Interviewer: The target is a DUF327 domain-containing protein, with this sequence: MLRSISHNPILSHIPPANQMPKEANLRTGLAFSENLHADSKKDKLLEQMEAFVDNIGEIKEKIELELTLDNVMEYKNTVKSFLNFYVDHVLQYKDVMSRHPRYGYSQKMTIVKQAETGLNELEDVMNLINTKTGHLEILNQIGEIHGLIVNLVL

The starting design is a 76-residue minibinder: SPTPLEYSYMIISLLQQIRALRRELRALRRSGEDNGAQIAAVEAQIEALKVEVHRLGRLEQAIKRELQARRERGEQ

Structure prediction before any mutation:
């Protein structure tokens, strides 16, 4: 039995890549020069990075409105995924790093390591969520981690 | 006077503005037109917003640290 979603080439509200544009648009968007392909790949990585950070920020807002273990776990896991994405893709791309001349590769990796340490410390205090001191400590630790994330993408 | 949550909202709003300006910048660079003045203006606006994000982030964290310090003093 075939799932026919008939002629929907443009369910184009902000679709994910699952409904790719027509081949003509892809050819134009990828351009025929190697320099244009490198610029397009850089731009795509930056957009993915920015969307990741927006999602992390939305989870932080949920935590600040209601602190729950599920929300803190979602924050921690999403930040870890972001840090892996950042190290694996963004830091490996030389042109993206040049947008941050004050922060070289070494400084960016230091911030990544600090954020990873912060995630470990967050994990250590999550079991204190139902105490008044632990509640505030969790919020403070998330604020420290989030500041590091923001510094990576500015 | 702003609460930590209010600073967080302001920072998210500024990051969204930076993201929109970066999309505009990419479109200007791809157009092939002579728009160097527009590119420079957008770049300057992005840098100004980055400065503001850093400033608000420091203020948010300073308030959180002060609240923690007051609690520790009040618990003795």
């Amino acid at each position: 039995m075939l799932r026919s979603i008939s002629h929907n080439p443009i369910l184009s509200h902000i679709p994910p890549a699952n409904q790719m544009p027509k081949e003509a648009n892809l050819r134009t968007g990828l351009a025929f020069s190697e320099n244009l392909h490198a610029d397009s790949k850089k731009d795509k990585l930056l957009e993915q990075m920015e969307a990741f950070v927006d999602n992390i920020g939305e989870i932080k807002e949920k935590i600040e409105l209601e602190l729950t273990l599920d929300n803190v776990m979602e924050y921690k896991n999403t930040v870890k995924s972001f840090l892996n994405f950042y190290v694996d893709h963004v830091l490996q791309y030389k042109d993206v790093m040049s947008r941050h001349p004050r922060y070289g590769y070494s400084q960016k990796m230091t911030i990544v390591k600090q954020a990873e340490t912060g995630l470990n410390e967050l994990e250590d205090v999550m079991n204190l969520i139902n105490t008044k001191t632990g509640h505030l400590e969790i919020l403070n630790q998330i604020g420290e981690i989030h500041g590091l994330i923001v510094n990576l993408v500015l | 006077s702003p609460t930590p949550l209010e600073y967080s909202y302001m920072i998210i709003s500024l990051l969204q503005q930076i993201r929109a300006l970066r999309r505009e910048l990419r479109a200007l660079r791809r157009s092939g037109e002579d728009n160097g003045a527009q590119i420079a203006a957008v770049e300057a606006q992005i840098e100004a917003l980055k400065v503001e994000v850093h400033r608000l982030g420091r203020l948010e964290q300073a308030i959180k640290r002060e609240l923690q310090a007051r609690r520790e003093r009040g618990e003795q």

How does it sit on the target?

Designer: The binder has two main helices, and the prediction finds no reliable placement for them on the target. Every structure and outcome we discuss is computed, and none comes from a binding measurement. Each candidate is compared with the reference, meaning the best design so far, which for now is the starting design.

Interviewer: What does R22L do, in the binder's first helix?

Designer: Computed binding goes down. A long, positively charged side chain becomes a shorter, hydrophobic one that cannot form salt bridges. Neither version has a dependable position on the target, so I can't tie the loss to a particular contact. R22 stays.

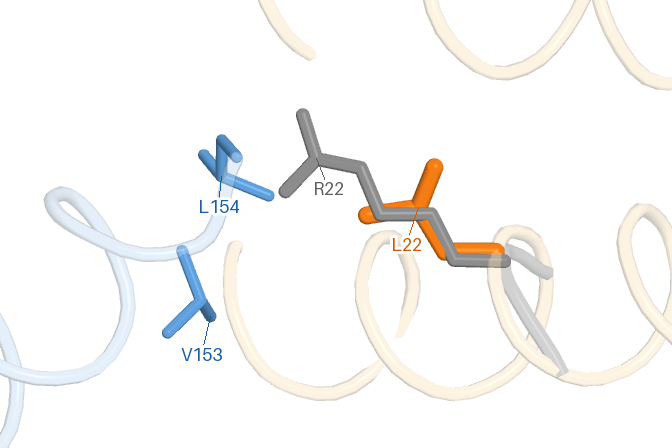
R22L near target V153 and L154, with the old side chain in gray, the new one in orange and target residues in blue. Here and below, any dashes link polar atoms that lie close in one sampled model; only those that persist from model to model count as bonds in the text.

Interviewer: And Q61Y, in the second helix?

Designer: The calculation disfavors it. Tyrosine puts a bulky aromatic ring where glutamine offers a flexible amide that can both donate and accept hydrogen bonds. The placement is uncertain with either residue, which leaves the cause open.

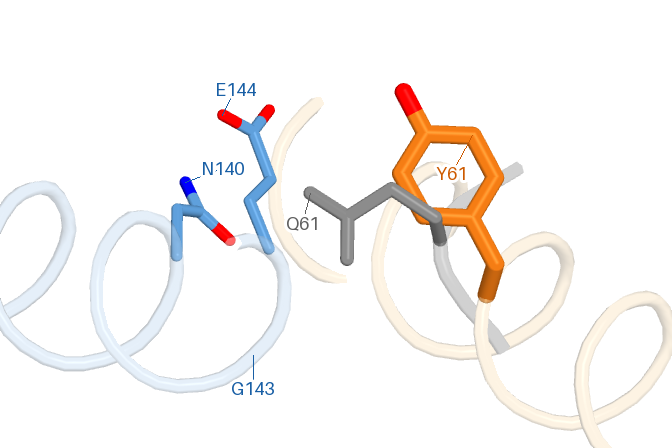
Q61Y with target N140, G143 and E144.

Interviewer: How does R30Q fare, back in the first helix?

Designer: This candidate is a poorer predicted binder. Glutamine keeps the position polar but gives up the positive charge and some reach. Either might matter, though there is no trustworthy interface to check against.

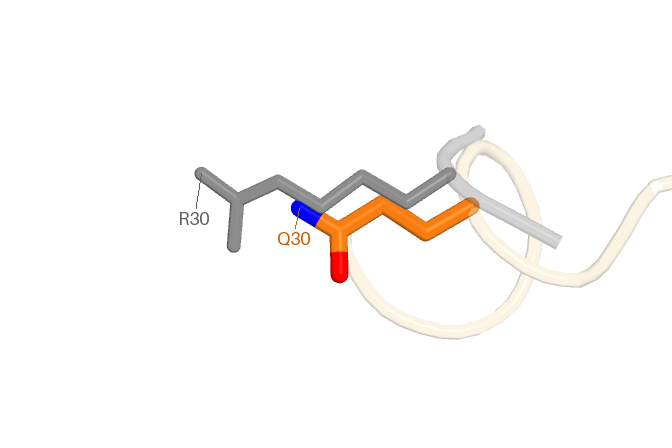
R30Q, with no target residue near enough to be drawn.

Interviewer: What about reversing a charge in the second helix, with E60K?

Designer: It is disfavored, so E60 stays. An acidic side chain becomes a longer, basic one, which changes what the position attracts and repels. With both versions still unsettled on the target, no contact explains the result.

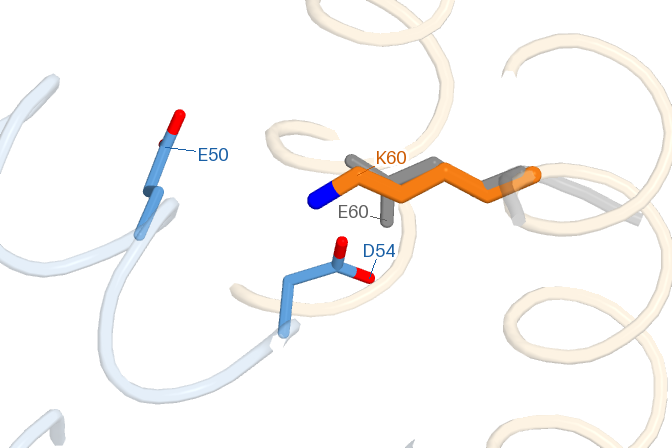
E60K with target E50 and D54.

Interviewer: Position 30 comes up again, as R30K. What happens?

Designer: Computed binding is about level, and the reference keeps its arginine. Neither version docks convincingly. Still, lysine preserves the positive charge and is tolerated, while glutamine removes it and does worse, which suggests that charge is the useful feature here.

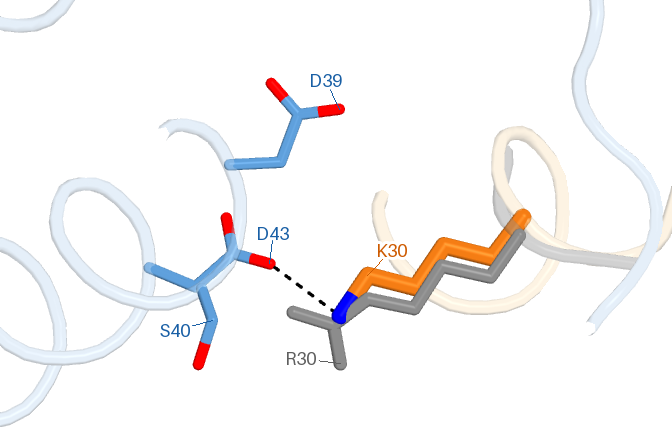
R30K with target D39, S40 and D43.

Interviewer: What comes of R19T, in the first helix?

Designer: It makes a poorer predicted binder. Threonine is short, uncharged and branched next to the backbone, a shape that helices generally accommodate less well than arginine. The cost could lie in charge or in helix stability, and the uncertain placements can't tell those apart.

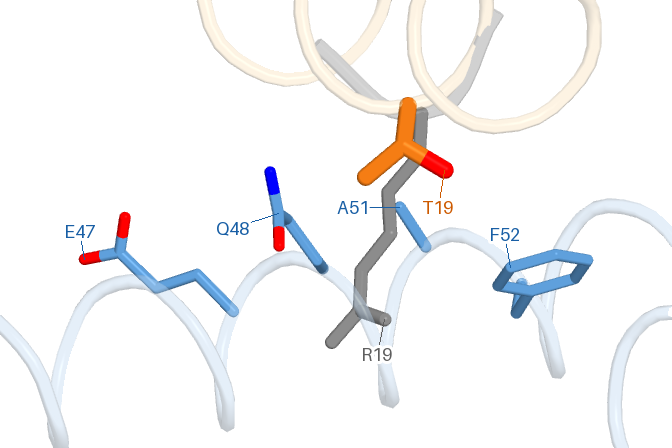
R19T with target E47, Q48, A51 and F52.

Interviewer: And H54D, in the second helix?

Designer: The calculation disfavors it, and the starting design remains the reference. A mostly neutral ring gives way to a short, negatively charged side chain. Again the binder has no settled position from which to read a reason.

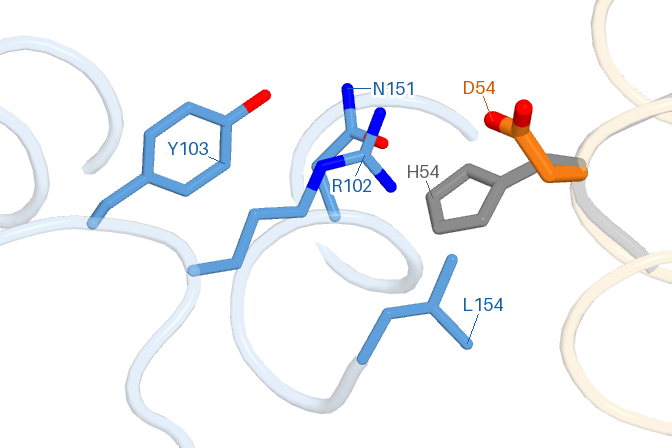
H54D with target R102, Y103, N151 and L154.

Interviewer: Further along that helix, what does K64I do?

Designer: Computed binding goes up sharply, and this candidate becomes the reference. The binder now takes a defined position, with I64 resting against target L139 and N140. A likely reason is that isoleucine offers a compact hydrophobic surface to the target's leucine, whereas lysine would bring a charge that is costly to bury there. K64I is carried forward.

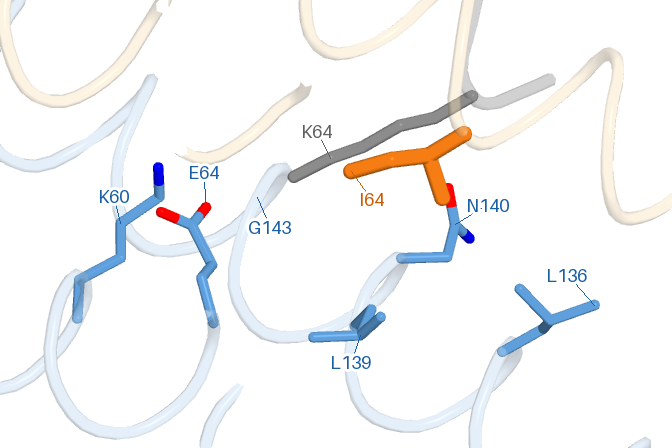
K64I with target residues including L136, L139, N140 and G143.

Interviewer: On that background, how does E60N fare?

Designer: It is strongly disfavored. In the reference, binder E60 forms a salt bridge with target K60, although it also lies near the negative charge of target E64. With asparagine, the binder no longer has a reliable placement. The substitution both removes the charge and shortens the side chain, so this candidate alone can't say which matters.

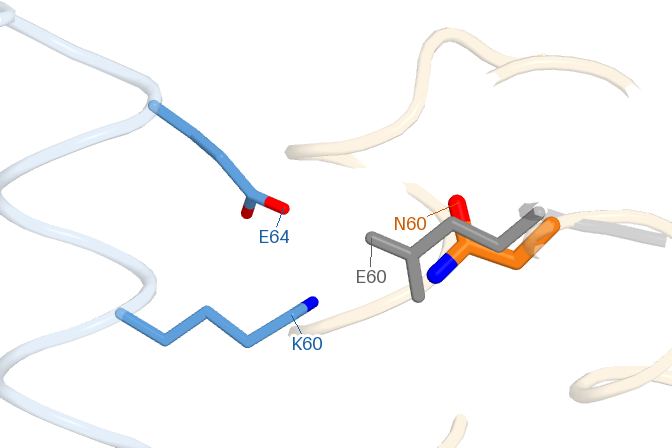
Binder E60N with target K60 and E64.

Interviewer: What about S8Q, early in the first helix?

Designer: That is a far poorer predicted binder. The small binder S8 hydrogen-bonds to both K60 and E64 of the target. Glutamine keeps a bond to K60, lies against it and reaches the backbone of target G57, but the bond to E64 is gone. I infer that serine fits this spot closely, and that the new contacts don't make up for the lost bond or the added bulk.

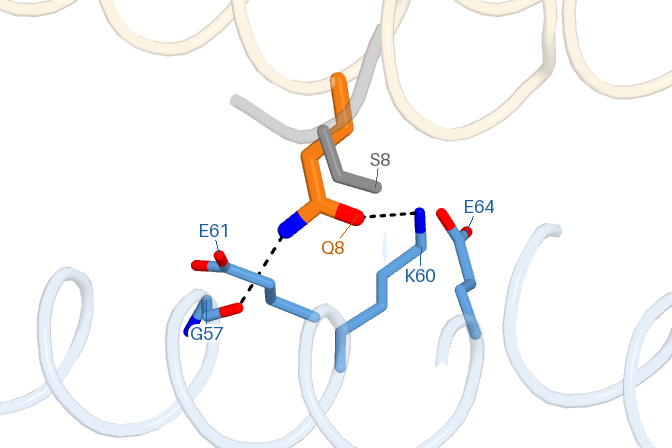
S8Q with target G57, K60, E61 and E64.

Interviewer: How does V53L turn out, in the binder's second helix?

Designer: Computed binding falls steeply. Binder V53 sits against L154, the target's last residue, and with leucine in its place the whole arrangement becomes uncertain. Both side chains are hydrophobic, so the trouble is probably size or shape: leucine is longer and branches further from the backbone.

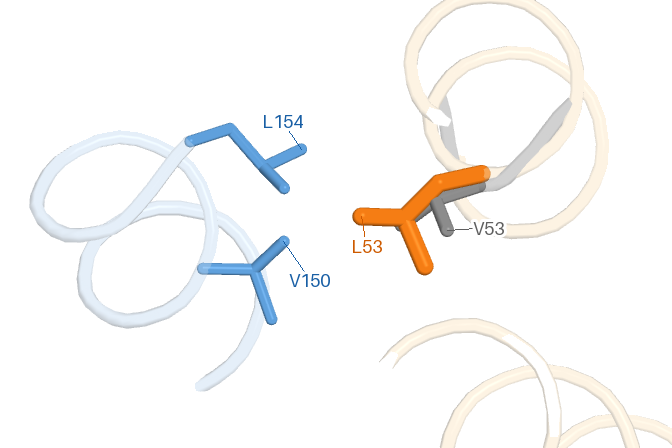
Binder V53L with target V150 and L154.

Interviewer: And R71A, toward the end of that helix?

Designer: The calculation favors it, so the reference becomes K64I/R71A. Binder R71 lies against target K132 and L136, while alanine only grazes them. Elsewhere, binder Y9 loses its contact with target E61. Less contact can be an improvement, perhaps here because a positive charge is removed from beside a target lysine. Alanine also suits a helix well.

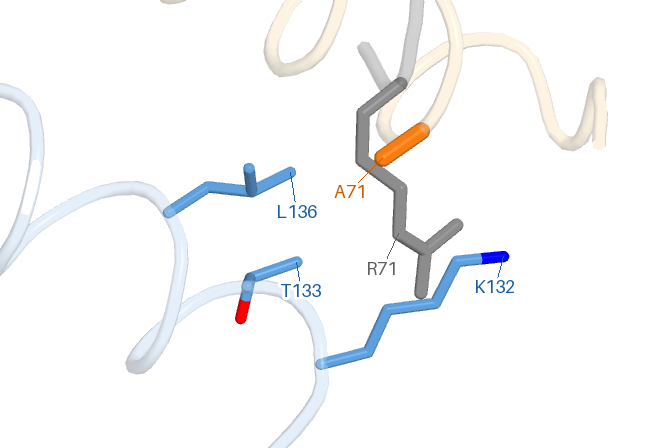
R71A with target K132, T133 and L136.

Interviewer: Returning to binder position 60, what does E60Q do?

Designer: Predicted binding is essentially unchanged, and the reference keeps E60. Glutamine trades the salt bridge to target K60 for hydrogen bonds to both K60 and E64, and it removes the like-charge pairing with E64. Binder Y9 also regains target E61. Since glutamine is as long as glutamate, the earlier loss with asparagine looks more like a matter of reach than of charge. Lysine may be repelled by target K60, though these substitutions come on different backgrounds.

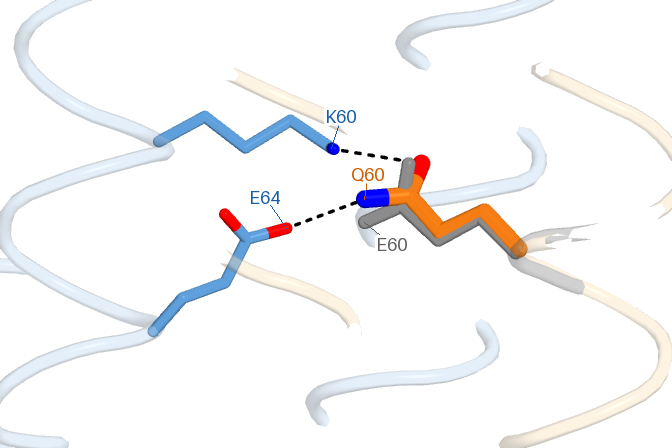
Binder E60Q with target K60 and E64.

Interviewer: What happens with Q68F, also in the second helix?

Designer: The calculation has no real preference, so Q68 stays. Glutamine rests on target L136 and N140 and hydrogen-bonds to E137. Phenylalanine gives up that bond and lies across target T133, L136 and E137, and binder Y9 again meets target E61. The ring's packing may roughly repay the lost polar contact.

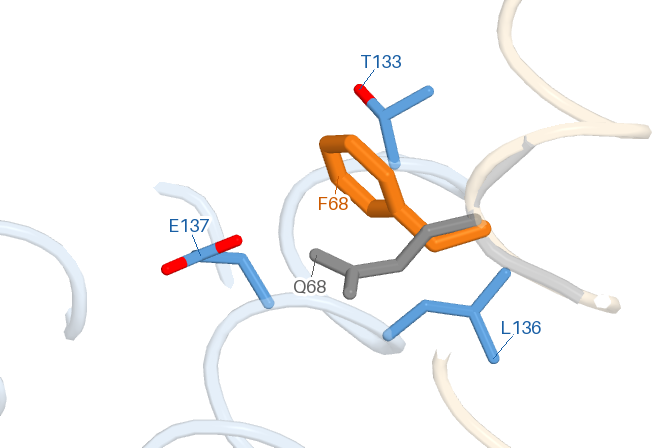
Q68F with target T133, L136 and E137.

Interviewer: And a smaller side chain at binder position 53, V53A?

Designer: It is heavily disfavored. Alanine hardly reaches target L154, where valine makes proper contact. Taken with the leucine result, this suggests a narrow size requirement, with alanine leaving a gap and leucine failing to fit.

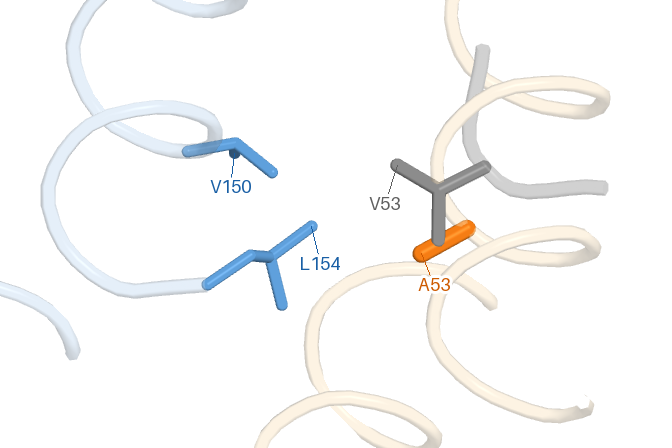
Binder V53A with target V150 and L154.

Interviewer: What does L15I do, in the first helix?

Designer: Computed binding goes down. Binder L15 nestles against target V150, whereas isoleucine only brushes it. Binder Y9 recovers its contact with target E61, but that doesn't rescue the candidate. Leucine and isoleucine have the same atoms, so the position of the branch probably decides how well the side chain meets V150.

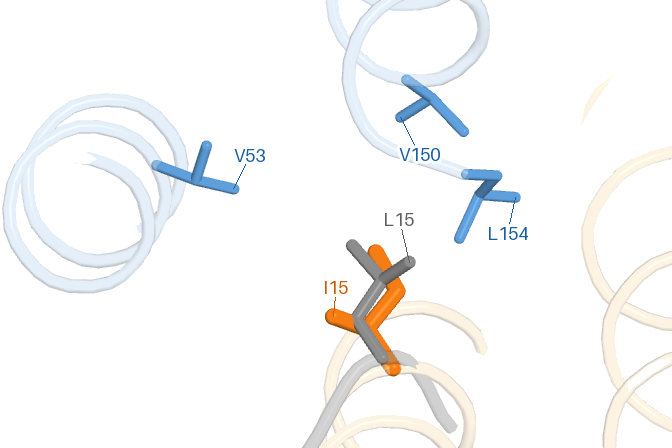
L15I with the target's V53, V150 and L154.

Interviewer: How does I12R fare, one turn earlier in that helix?

Designer: It is a better predicted binder and becomes the reference. Binder I12 lies against target G57 and E61, a hydrophobic residue in acidic surroundings. Arginine forms salt bridges with target D54 and E61, hydrogen-bonds to the backbone of D54, and runs along G57 and E58. That charge match plausibly explains the gain, although other contacts shift too. Binder Y9 meets target E61, binder L15 reaches target L154, and binder Q16 hydrogen-bonds to target D54. Meanwhile, binder R19 loses its salt bridge to D54, and binder H54 comes away from L154.

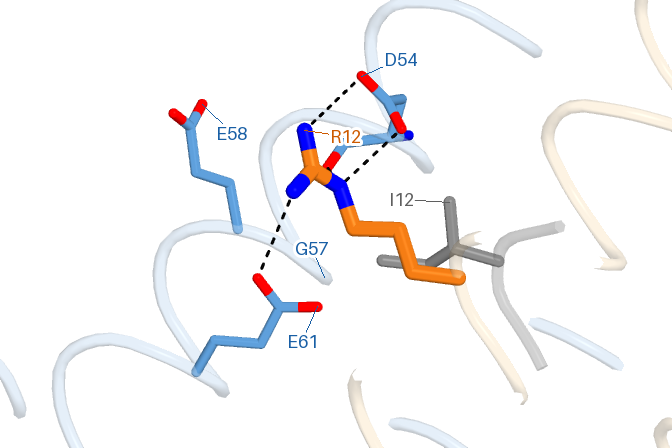
I12R with target D54, G57, E58 and E61.

Interviewer: Which design comes out best overall?

Designer: The one carrying I12R/K64I/R71A. It is a far better predicted binder than the starting design, and its interface is modelled with confidence. Its sequence is: SPTPLEYSYMIRSLLQQIRALRRELRALRRSGEDNGAQIAAVEAQIEALKVEVHRLGRLEQAIIRELQARAERGEQ

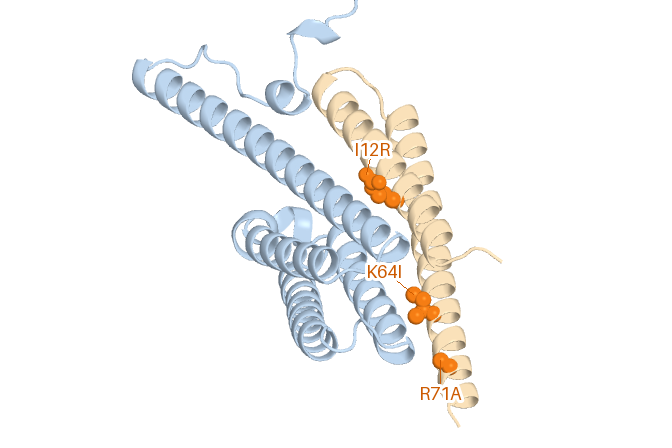
The whole final complex, with the target in pale blue, the binder in pale orange and the side chains of I12R/K64I/R71A as orange spheres.

Interviewer: So what does this target want from a binder?

Designer: Along the first helix, the predictions favor positive charge facing the target's acidic surface. Binder R12 pairs with target D54 and E61, and binder R19, R22, R26 and R30 form salt bridges across target D43, E47 and E50. In hindsight, that may be why uncharged replacements at 19, 22 and 30 are disfavored.

They also favor closely fitted hydrophobic side chains at two patches. At one, binder I64 meets target L139 and N140, with binder L67 on target L136 nearby. At the other, binder L15 and V53 cover target V150 and L154 between them. Facing target K60 and E64, the preference is for a small serine at binder position 8 and a polar side chain with the reach of glutamate or glutamine at 60. Position 68 accepts an amide or an aromatic ring, and alanine is favored over arginine at 71, beside target K132.

The things to avoid in the binder, by these predictions, are lysine at 64, asparagine or lysine at 60, glutamine at 8, tyrosine at 61 and aspartate at 54. The same goes for conservative-looking swaps at 15 and 53, where a small change in size or branching is enough to lower computed binding.